# Redesigning a nanobody against a Rhodobium surface antigen domain-containing protein

The starting design was a 122-residue nanobody that could not be placed reliably on its target, a surface antigen domain-containing protein from Rhodobium (possibly a single domain of it). All structures and binding effects described here were computed, and none was tested by experiment.

Target sequence: MTIRHHPFATALLVAASLGLAGCSGEPDEDDMEEALRRDPMMSRLAEVTANQPVPQGRETTAEAYLDSLSVNKSGCAEARGAPGYVCDFKMTIGTNRSNMRSDRPGKGRFFQADDGWTYQEMR

Starting nanobody: QVQLVESGGGSAQPGGSLRLSCAVSGSTRGVKEAGWFRQAPGKQRELVARISKRRKKTNYADSVKGRFTISRDNGWNTVYLQSNSLKPEDSAVYYCNVRAFDPDTFGTEDYWGQGTQVTVSS

Modelled complex:
């Protein structure tokens, strides 16, 4: 039996309406993961990686590789001259058994576009 | 490597409410989505509600739309099902499900709780 999973989501973030959980309009870690997952460089990396077997001969998919993505938010400040927030973060992607899994610092602008949170790398 | 424990089940009158909780232990960094399923005697397990991390999207079975609300805390340590306007047909064992990345298998896996009984008087 296959339990159907719904891989897509449409998020409408209305921080000021009913969600009074202290949301300041900054992206949270889930929003940042969404944005990074949609980054074209991340998508290309996932596709390249998906064709490499893991050490035990298991194949992976681009989706499985992207599912390993994790973000720790360090902080955000409002962007200057552009919408959104410039955030510092650490991210990991891949597994402990590959050279691609590490905590890596990142910095960039996160903003909401019509189709979701979007990331623009800085530096 | 998550473990799930449901609570908040029990008996209710028609039109009543119950709030189900699913405590998620272990590392929640890999959680991709969570859901509630139910199984009545002699029936197959069916989806009730789902909430995904990506785009924070929710999805509901037609039979519960407008009556049930799925939610979770910011860390995905607890997943809730607020079940309002209960009907006798809602009687079932309710199961929490989490889909989470498991670094041991290098894939996203389904995890299940042991279930909590909801009984609505007829």
């Amino acid at each position: 039996m296959t339990i159907r999973h719904h891989p897509f989501a449409t998020a409408l973030l209305v921080a000021a309406s009913l969600g009074l959980a202290g949301c300041s309009g900054e992206p949270d870690e889930d929003d940042m993961e969404e944005a990074l997952r949609r980054d074209p460089m991340m998508s290309r990396l996932a596709e390249v990686t998906a064709n490499q077997p893991v050490p035990q001969g298991r194949e992976t998919t681009a989706e499985a590789y992207l599912d390993s993505l994790s973000v720790n938010k360090s902080g955000c400040a409002e962007a200057r001259g552009a919408p959104g927030y410039v955030c510092d973060f650490k991210m990991t992607i891949g597994t402990n058994r590959s050279n691609m899994r590490s905590d890596r610092p990142g910095k960039g602008r996160f903003f909401q576009a019509d189709d979701g949170w979007t990331y623009q790398e800085m530096r | 490597q998550v473990q799930l424990v449901e609570s908040g089940g029990g008996s209710a009158q028609p039109g009543g409410s119950l709030r189900l909780s699913c405590a998620v232990s272990g590392s929640t960094r890999g959680v991709k989505e969570a859901g509630w399923f139910r199984q009545a005697p002699g029936k197959q397990r069916e989806l009730v509600a789902r909430i995904s991390k990506r785009r924070k999207k929710t999805n509901y079975a037609d039979s519960v739309k407008g009556r049930f609300t799925i939610s979770r805390d910011n860390g995905w340590n607890t997943v809730y099902l607020q079940s309002n306007s209960l009907k006798p047909e809602d009687s079932a064992v309710y199961y929490c499900n989490v889909r989470a990345f498991d670094p041991d298998t290098f894939g996203t896996e389904d995890y299940w709780g042991q279930g909590t009984q909801v009984t609505v008087s007829s």

Residues are numbered sequentially along each chain, without an antibody numbering scheme. Each round altered the parent sequence, the best design up to that point, and substitutions were carried forward only where stated.

1. Arg29Lys shortened a basic side chain in the nanobody's CDR1, where the uncertain pose had left arginine without assignable contacts. The substitution was a predicted gain for binding and was kept. Lys29 formed a salt bridge with target Glu29 and hydrogen bonds to target Asn72 and the Val71 backbone. Its compact ammonium group probably fitted well between the acidic helix and the neighbouring strand.

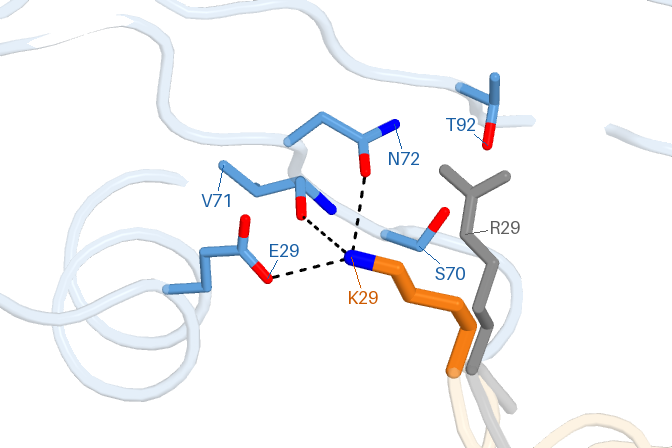
Arg29Lys is shown with the old side chain in gray, the new one in orange, and target residues including Glu29, Val71 and Asn72 in blue. Here and below, any dashes link polar atoms that lie close in one sampled model; the text follows the consensus of the predictions, so the two can differ.

2. Arg55Ile put a branched hydrocarbon into CDR2. Arg55 had hydrogen-bonded to the backbone of target Asp115 and, through its own backbone, to target Glu34, while lying near the like charge of target Arg38. Against the parent sequence, predicted binding was weaker. The variant had no reliable pose, suggesting that arginine's polar interactions outweighed any repulsion.

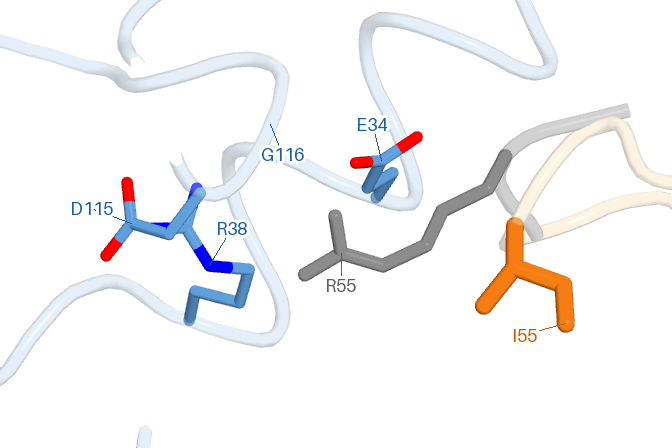
Arg55Ile is laid onto the earlier design's pose beside target Glu34, Arg38 and Asp115.

3. Arg55Thr changed the same arginine, while Phe106Val shrank a CDR3 residue that had rested against target Ala64, Tyr65 and Thr95. The prediction was that the pair greatly reduced binding. Again the nanobody could not be placed with confidence. Two separate footholds had probably been disturbed, although their shares of the loss could not be separated.

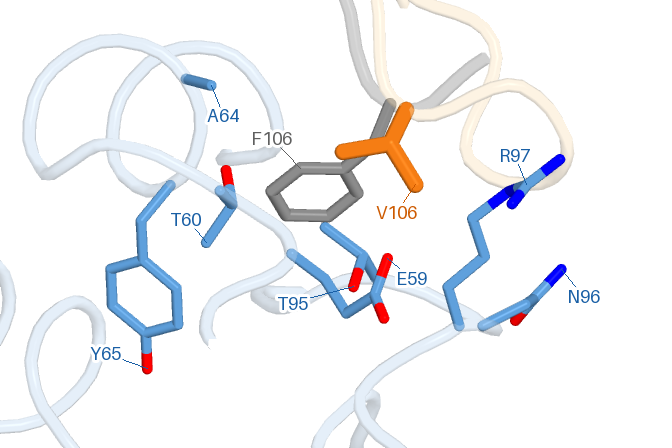
Phe106Val is shown near target Thr60, Ala64, Tyr65 and Thr95.

4. Pro103Leu replaced a CDR3 proline that had only grazed target Thr95 and Asn96. With this substitution, modelled binding improved, and leucine was retained. Leu103 lay against target Arg101, and binder Phe101 gained contact with target Ala64. Binder Lys32 moved its salt bridge from target Glu33 to Asp67, giving up its other contacts with Asp67. A longer side chain on a less constrained backbone may have let the loop settle more closely.

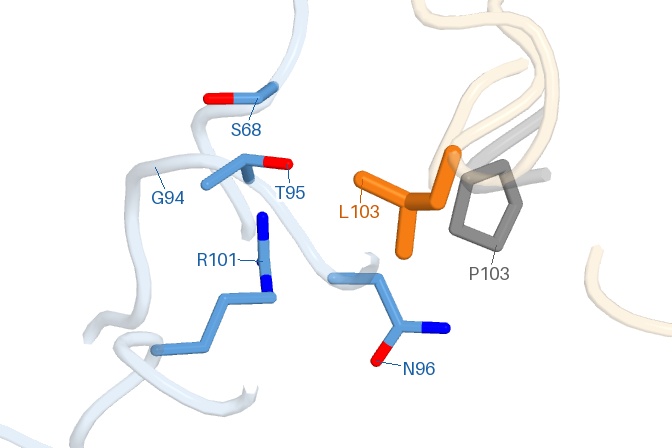
Pro103Leu is shown near target Thr95, Asn96 and Arg101.

5. Phe106Gln exchanged an aromatic ring for an amide in CDR3. The ring had by then touched target Thr60, Ala64, Tyr65, Ser68, Gly94 and Thr95. The change was a computed gain for binding and entered the parent sequence. Gln106 hydrogen-bonded to target Thr60, Thr95 and the Glu59 backbone while packing against both threonines, Ala64 and Arg97. Binder Leu103 also gained a backbone-to-backbone hydrogen bond with target Asn96. This largely polar patch apparently suited a side chain that could both fill space and form hydrogen bonds.

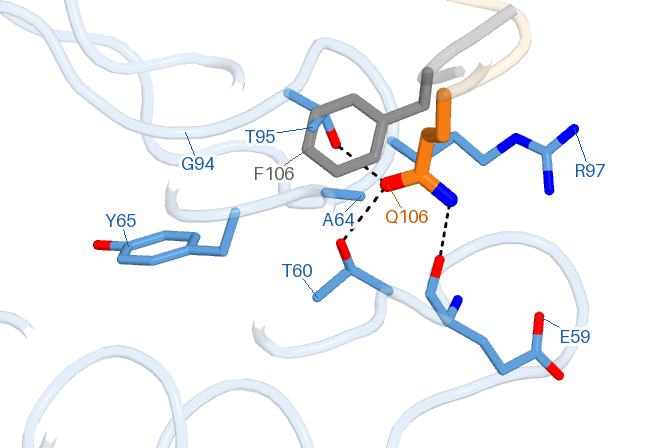
Phe106Gln is shown among target Glu59, Thr60, Ala64, Thr95 and Arg97.

6. Leu103Ile moved the side-chain branch closer to the backbone. Besides making its backbone bond, leucine had nestled against target Ser68, Asn96 and Arg101. Relative to the parent sequence, expected binding was weaker. Ile103 kept the Asn96 and Arg101 contacts but lost Ser68, and binder Gln106 lost its packing with target Ala64. Because the two residues are isomers, shape was the likely cause.

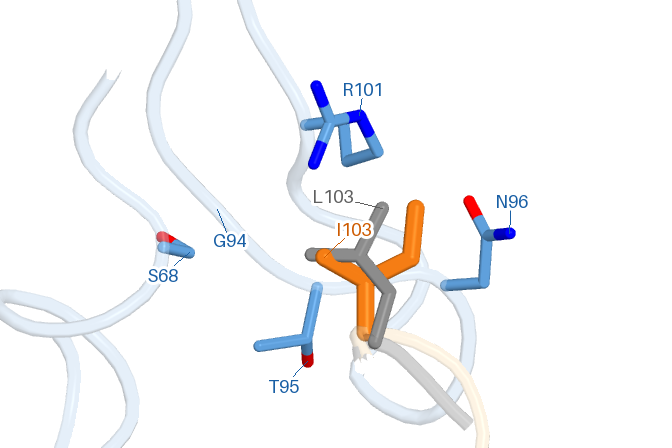
Leu103Ile is shown with target Ser68, Asn96 and Arg101.

7. Lys29Arg restored the original CDR1 residue where lysine had engaged target Glu29, Ser70, Val71 and Asn72. This reversal was predicted to reduce binding. Arginine preserved the Glu29 salt bridge and the Val71 backbone bond, but lost the Ser70 packing and the Asn72 hydrogen bond. Positive charge alone therefore seemed insufficient to reproduce lysine's fit.

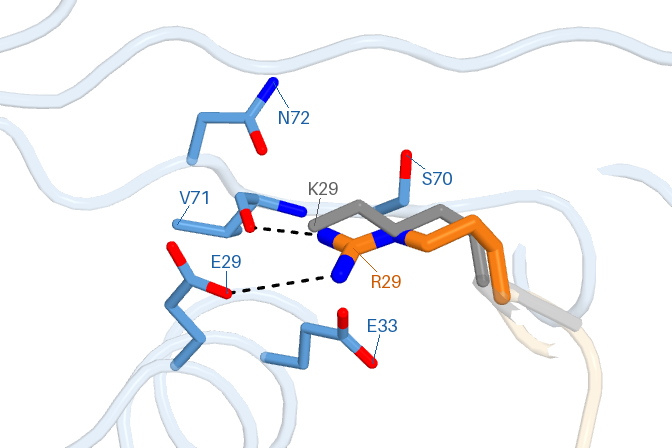
Lys29Arg is shown with target Glu29, Ser70, Val71 and Asn72.

8. Leu103Phe introduced a ring where leucine had met target Ser68, Asn96 and Arg101. With phenylalanine, predicted binding weakened sharply. The ring still reached Ser68 and Arg101, but both the packing and the backbone bond with Asn96 disappeared. Neighbouring binder Asp104 lost its hydrogen bonds to target Asn96 and Arg97. The extra bulk probably displaced the loop, and new bonds to target Arg58 and Asp67 did not compensate.

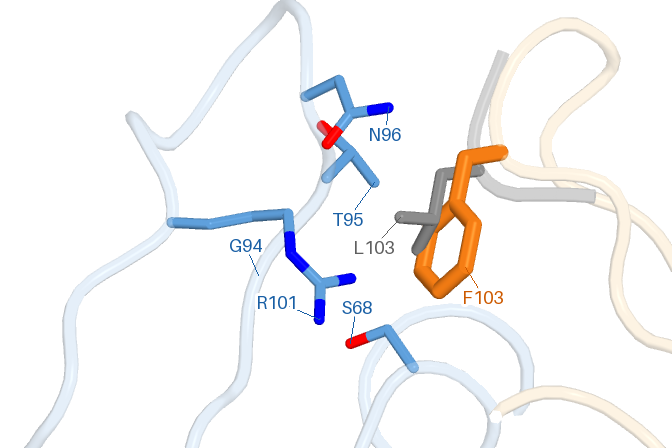
Leu103Phe is shown beside target Ser68, Asn96 and Arg101.

9. Leu103Phe was next combined with Thr105Leu, replacing the same leucine and a CDR3 threonine that had only brushed target Arg97. The pair was a large predicted loss for binding. Phe103 retained only target Arg101, while the Leu105 backbone bonded to target Arg58. Binder Gln106 lost its bond to target Glu59 and its packing against Thr60. The second substitution thus failed to rescue phenylalanine, and the loop again appeared to have shifted.

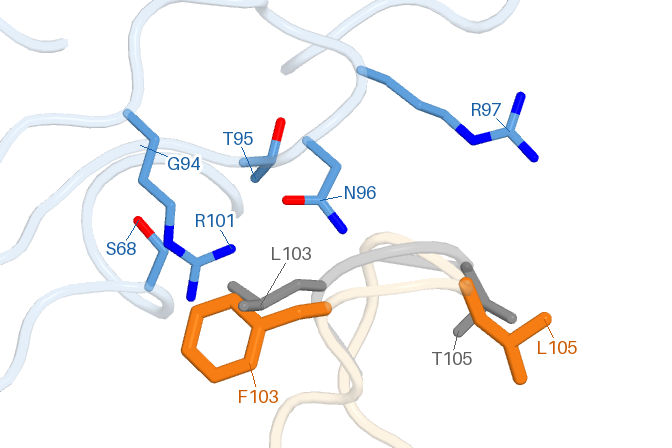
Leu103Phe and Thr105Leu are shown with target Asn96, Arg97 and Arg101.

10. Asp104Asn removed a CDR3 charge with little change in size. Aspartate had packed against and hydrogen-bonded to target Asn96, and its backbone had bonded to target Arg97. Compared with the parent sequence, modelled binding was far weaker. Asn104 made no persistent contact, and binder Phe101 lost target Ala64 and Thr95. Replacing an acceptor oxygen with a donor group may have upset the hydrogen bonding, and any attraction to the nearby target arginine would also have faded.

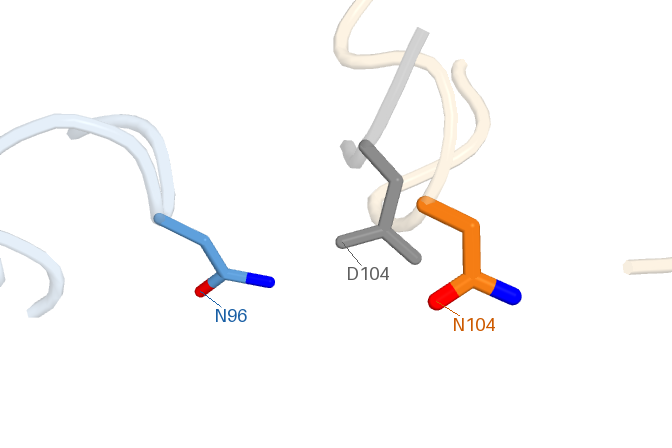
Asp104Asn is shown beside target Asn96.

11. Phe101Leu and Gln106Leu placed two leucines in CDR3. Phe101 had covered target Ala64, Asp67, Ser68 and Thr95, and Gln106 had hydrogen-bonded to target Glu59, Thr60 and Thr95. The prediction for this round was reduced binding. Leu101 reached only target Asp67 and Ser68, while Leu106 kept much of the glutamine's packing without its hydrogen bonds. Binder Lys29 also lost its salt bridge. Either the missing ring or the missing amide could have contributed.

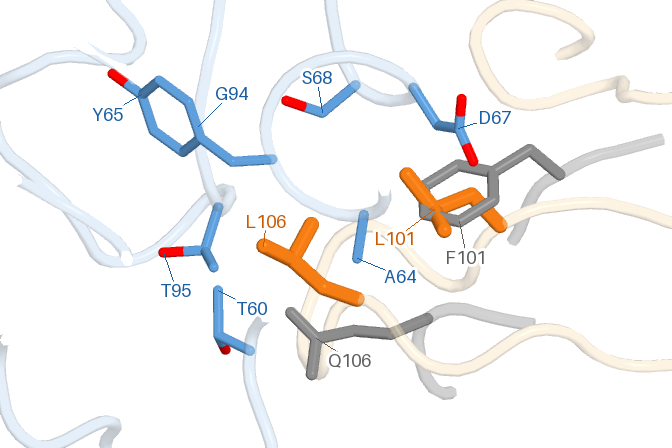
Gln106Leu and Phe101Leu are shown with target Thr60, Ala64, Asp67, Ser68 and Thr95.

12. Phe101Tyr added a hydroxyl to the ring spanning the target's Ala64 helix and Thr95 loop, while Thr105Val removed one near target Arg97. With both substitutions, computed binding fell steeply. Tyr101 touched only target Asp67 and Ser68, the Val105 backbone bonded to target Arg58, and binder Leu103 lost its backbone bond to target Asn96. The added hydroxyl may have been hard to accommodate, but neither change was tested alone.

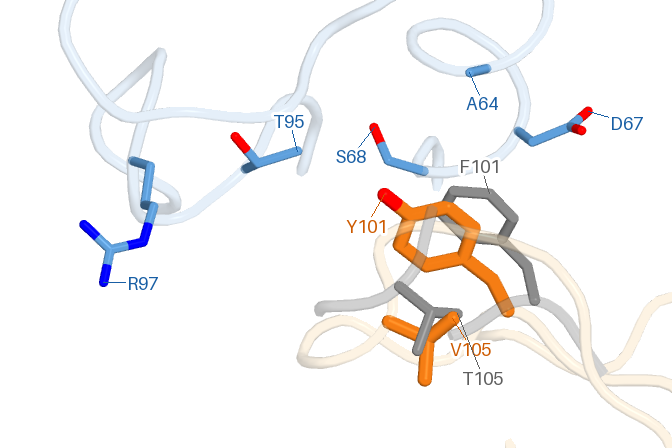
Phe101Tyr and Thr105Val are shown with target Ala64, Asp67, Ser68, Thr95 and Arg97.

13. Arg55Val in CDR2 and Thr105Asp in CDR3 replaced residues that, in the parent model, had only lightly touched target Glu34 and Arg97, respectively. Together they were a large loss for predicted binding. Neither new residue held a stable contact, so the contacts explained little. Making the nanobody more negative against an acidic surface was one possible cause.

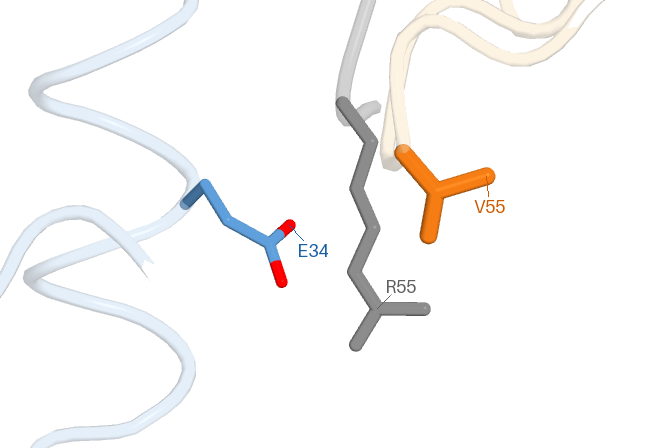
Arg55Val is shown beside target Glu34.

14. Lys56Arg altered a CDR2 residue that had formed salt bridges with target Asp28 and Asp31. Against the parent sequence, the variant was expected to bind more weakly. Arg56 kept both bridges, and binder Lys53 gained one with target Asp30, so the contacts did not account for the result.

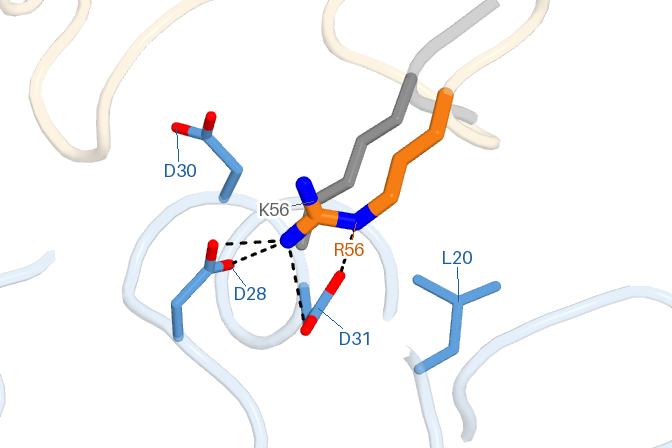
Lys56Arg is shown with target Asp28, Asp30 and Asp31.

15. Leu103Val shortened the side chain lying against target Ser68, Asn96 and Arg101. This substitution was predicted to reduce binding greatly. Val103 held only Arg101 and lost the backbone bond to Asn96, while binder Gln106 slipped off target Ala64. Valine branches early like isoleucine but has less reach, which probably explained its larger penalty.

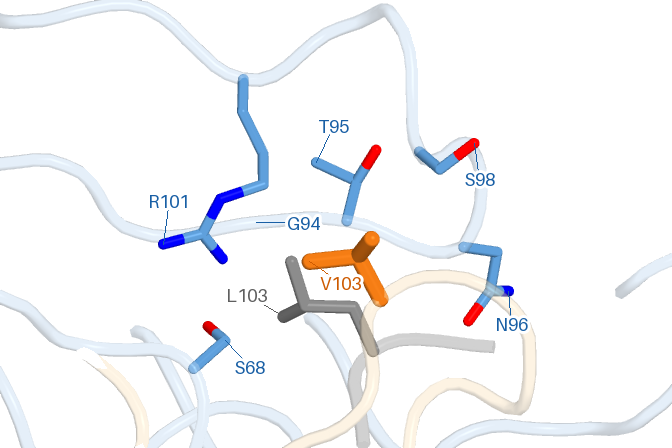
Leu103Val is shown near target Ser68, Asn96 and Arg101.

16. Gly30Gln in CDR1 was paired with Arg54Ile in CDR2. Glycine had made no lasting contact, and arginine had sat near the like charge of target Arg37. With this pair, predicted binding improved, and both were kept. Gln30 hydrogen-bonded to the backbone of target Ser68, and Ile54 lay along target Glu33, Glu34 and Arg37, whose long side chains offer hydrocarbon surface beneath their charged tips. Relief of repulsion, new packing and the added bond could each have helped.

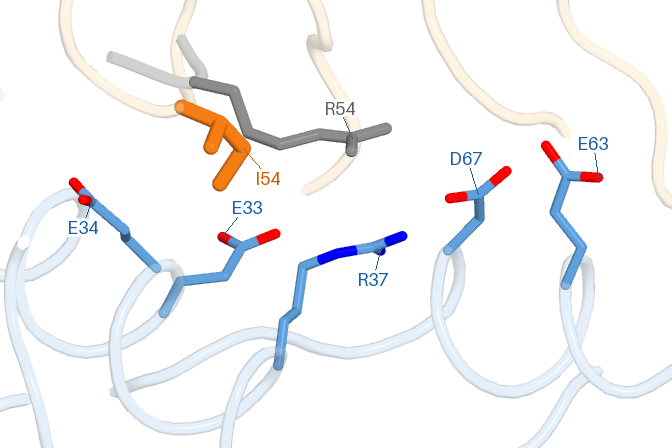
Arg54Ile is shown with target Glu33, Glu34 and Arg37.

17. Leu103Ala left only a methyl group where leucine had contacted target Ser68, Asn96 and Arg101. The truncation was a large computed loss for binding. Ala103 kept the backbone bond and still touched Asn96 and Arg101, but not Ser68. Binder Phe101 lost target Thr95, and binder Lys32 moved its salt bridge from target Asp67 back to Glu33. Leucine's volume therefore seemed to matter in addition to its backbone bond.

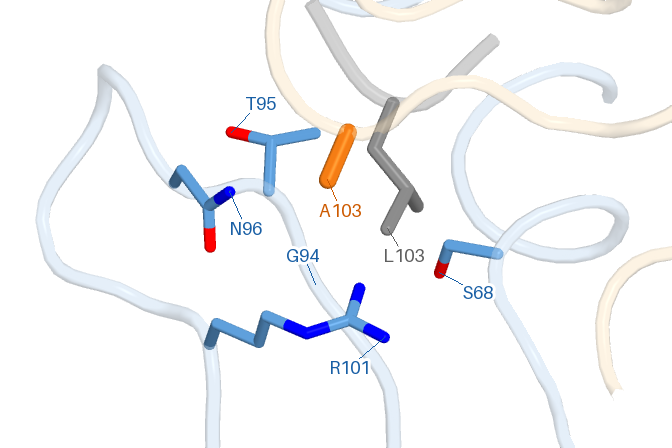
Leu103Ala is shown among target Ser68, Thr95, Asn96 and Arg101.

The best design came from round 16 and carried Arg29Lys, Gly30Gln, Arg54Ile, Pro103Leu and Phe106Gln. Its interface was modelled with confidence, and it was predicted to bind far better than the starting nanobody.

Final nanobody: QVQLVESGGGSAQPGGSLRLSCAVSGSTKQVKEAGWFRQAPGKQRELVARISKIRKKTNYADSVKGRFTISRDNGWNTVYLQSNSLKPEDSAVYYCNVRAFDLDTQGTEDYWGQGTQVTVSS

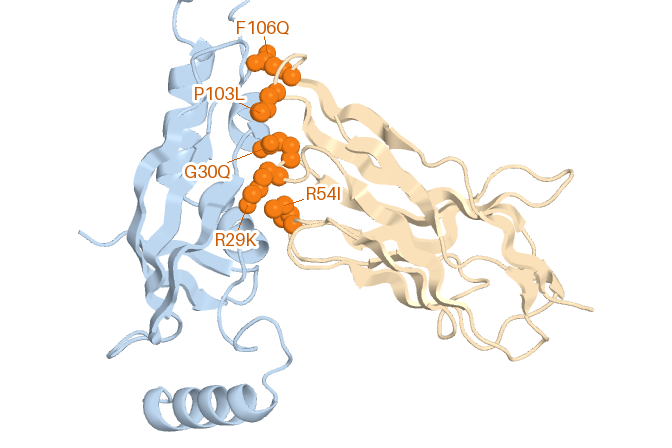
The final complex is shown with the target in pale blue, the binder in pale orange, and the side chains that differ from the start as orange spheres.

Along the target's acidic stretch from Asp28 to Glu34, the predictions favor basic partners, supplied by binder Lys29, Lys53, Arg55, Lys56 and framework Arg72. Binder Trp76 adds a hydrogen bond to target Asp30, and binder Lys32 pairs with target Asp67. Lysine is preferred to arginine at positions 29 and 56. Position 54 faces target Arg37, and here an uncharged isoleucine is favored, at least in combination with Gln30.

In CDR3, the predictions favor Phe101 for its broad packing, Leu103 for its size and shape, Asp104 for its bonds to the target's Asn96 and Arg97 loop, and Gln106 for combining hydrogen bonds with packing. They argue against making position 103 smaller, aromatic or branched near the backbone, against neutralizing Asp104, and against exchanging Arg55 for a short, uncharged side chain.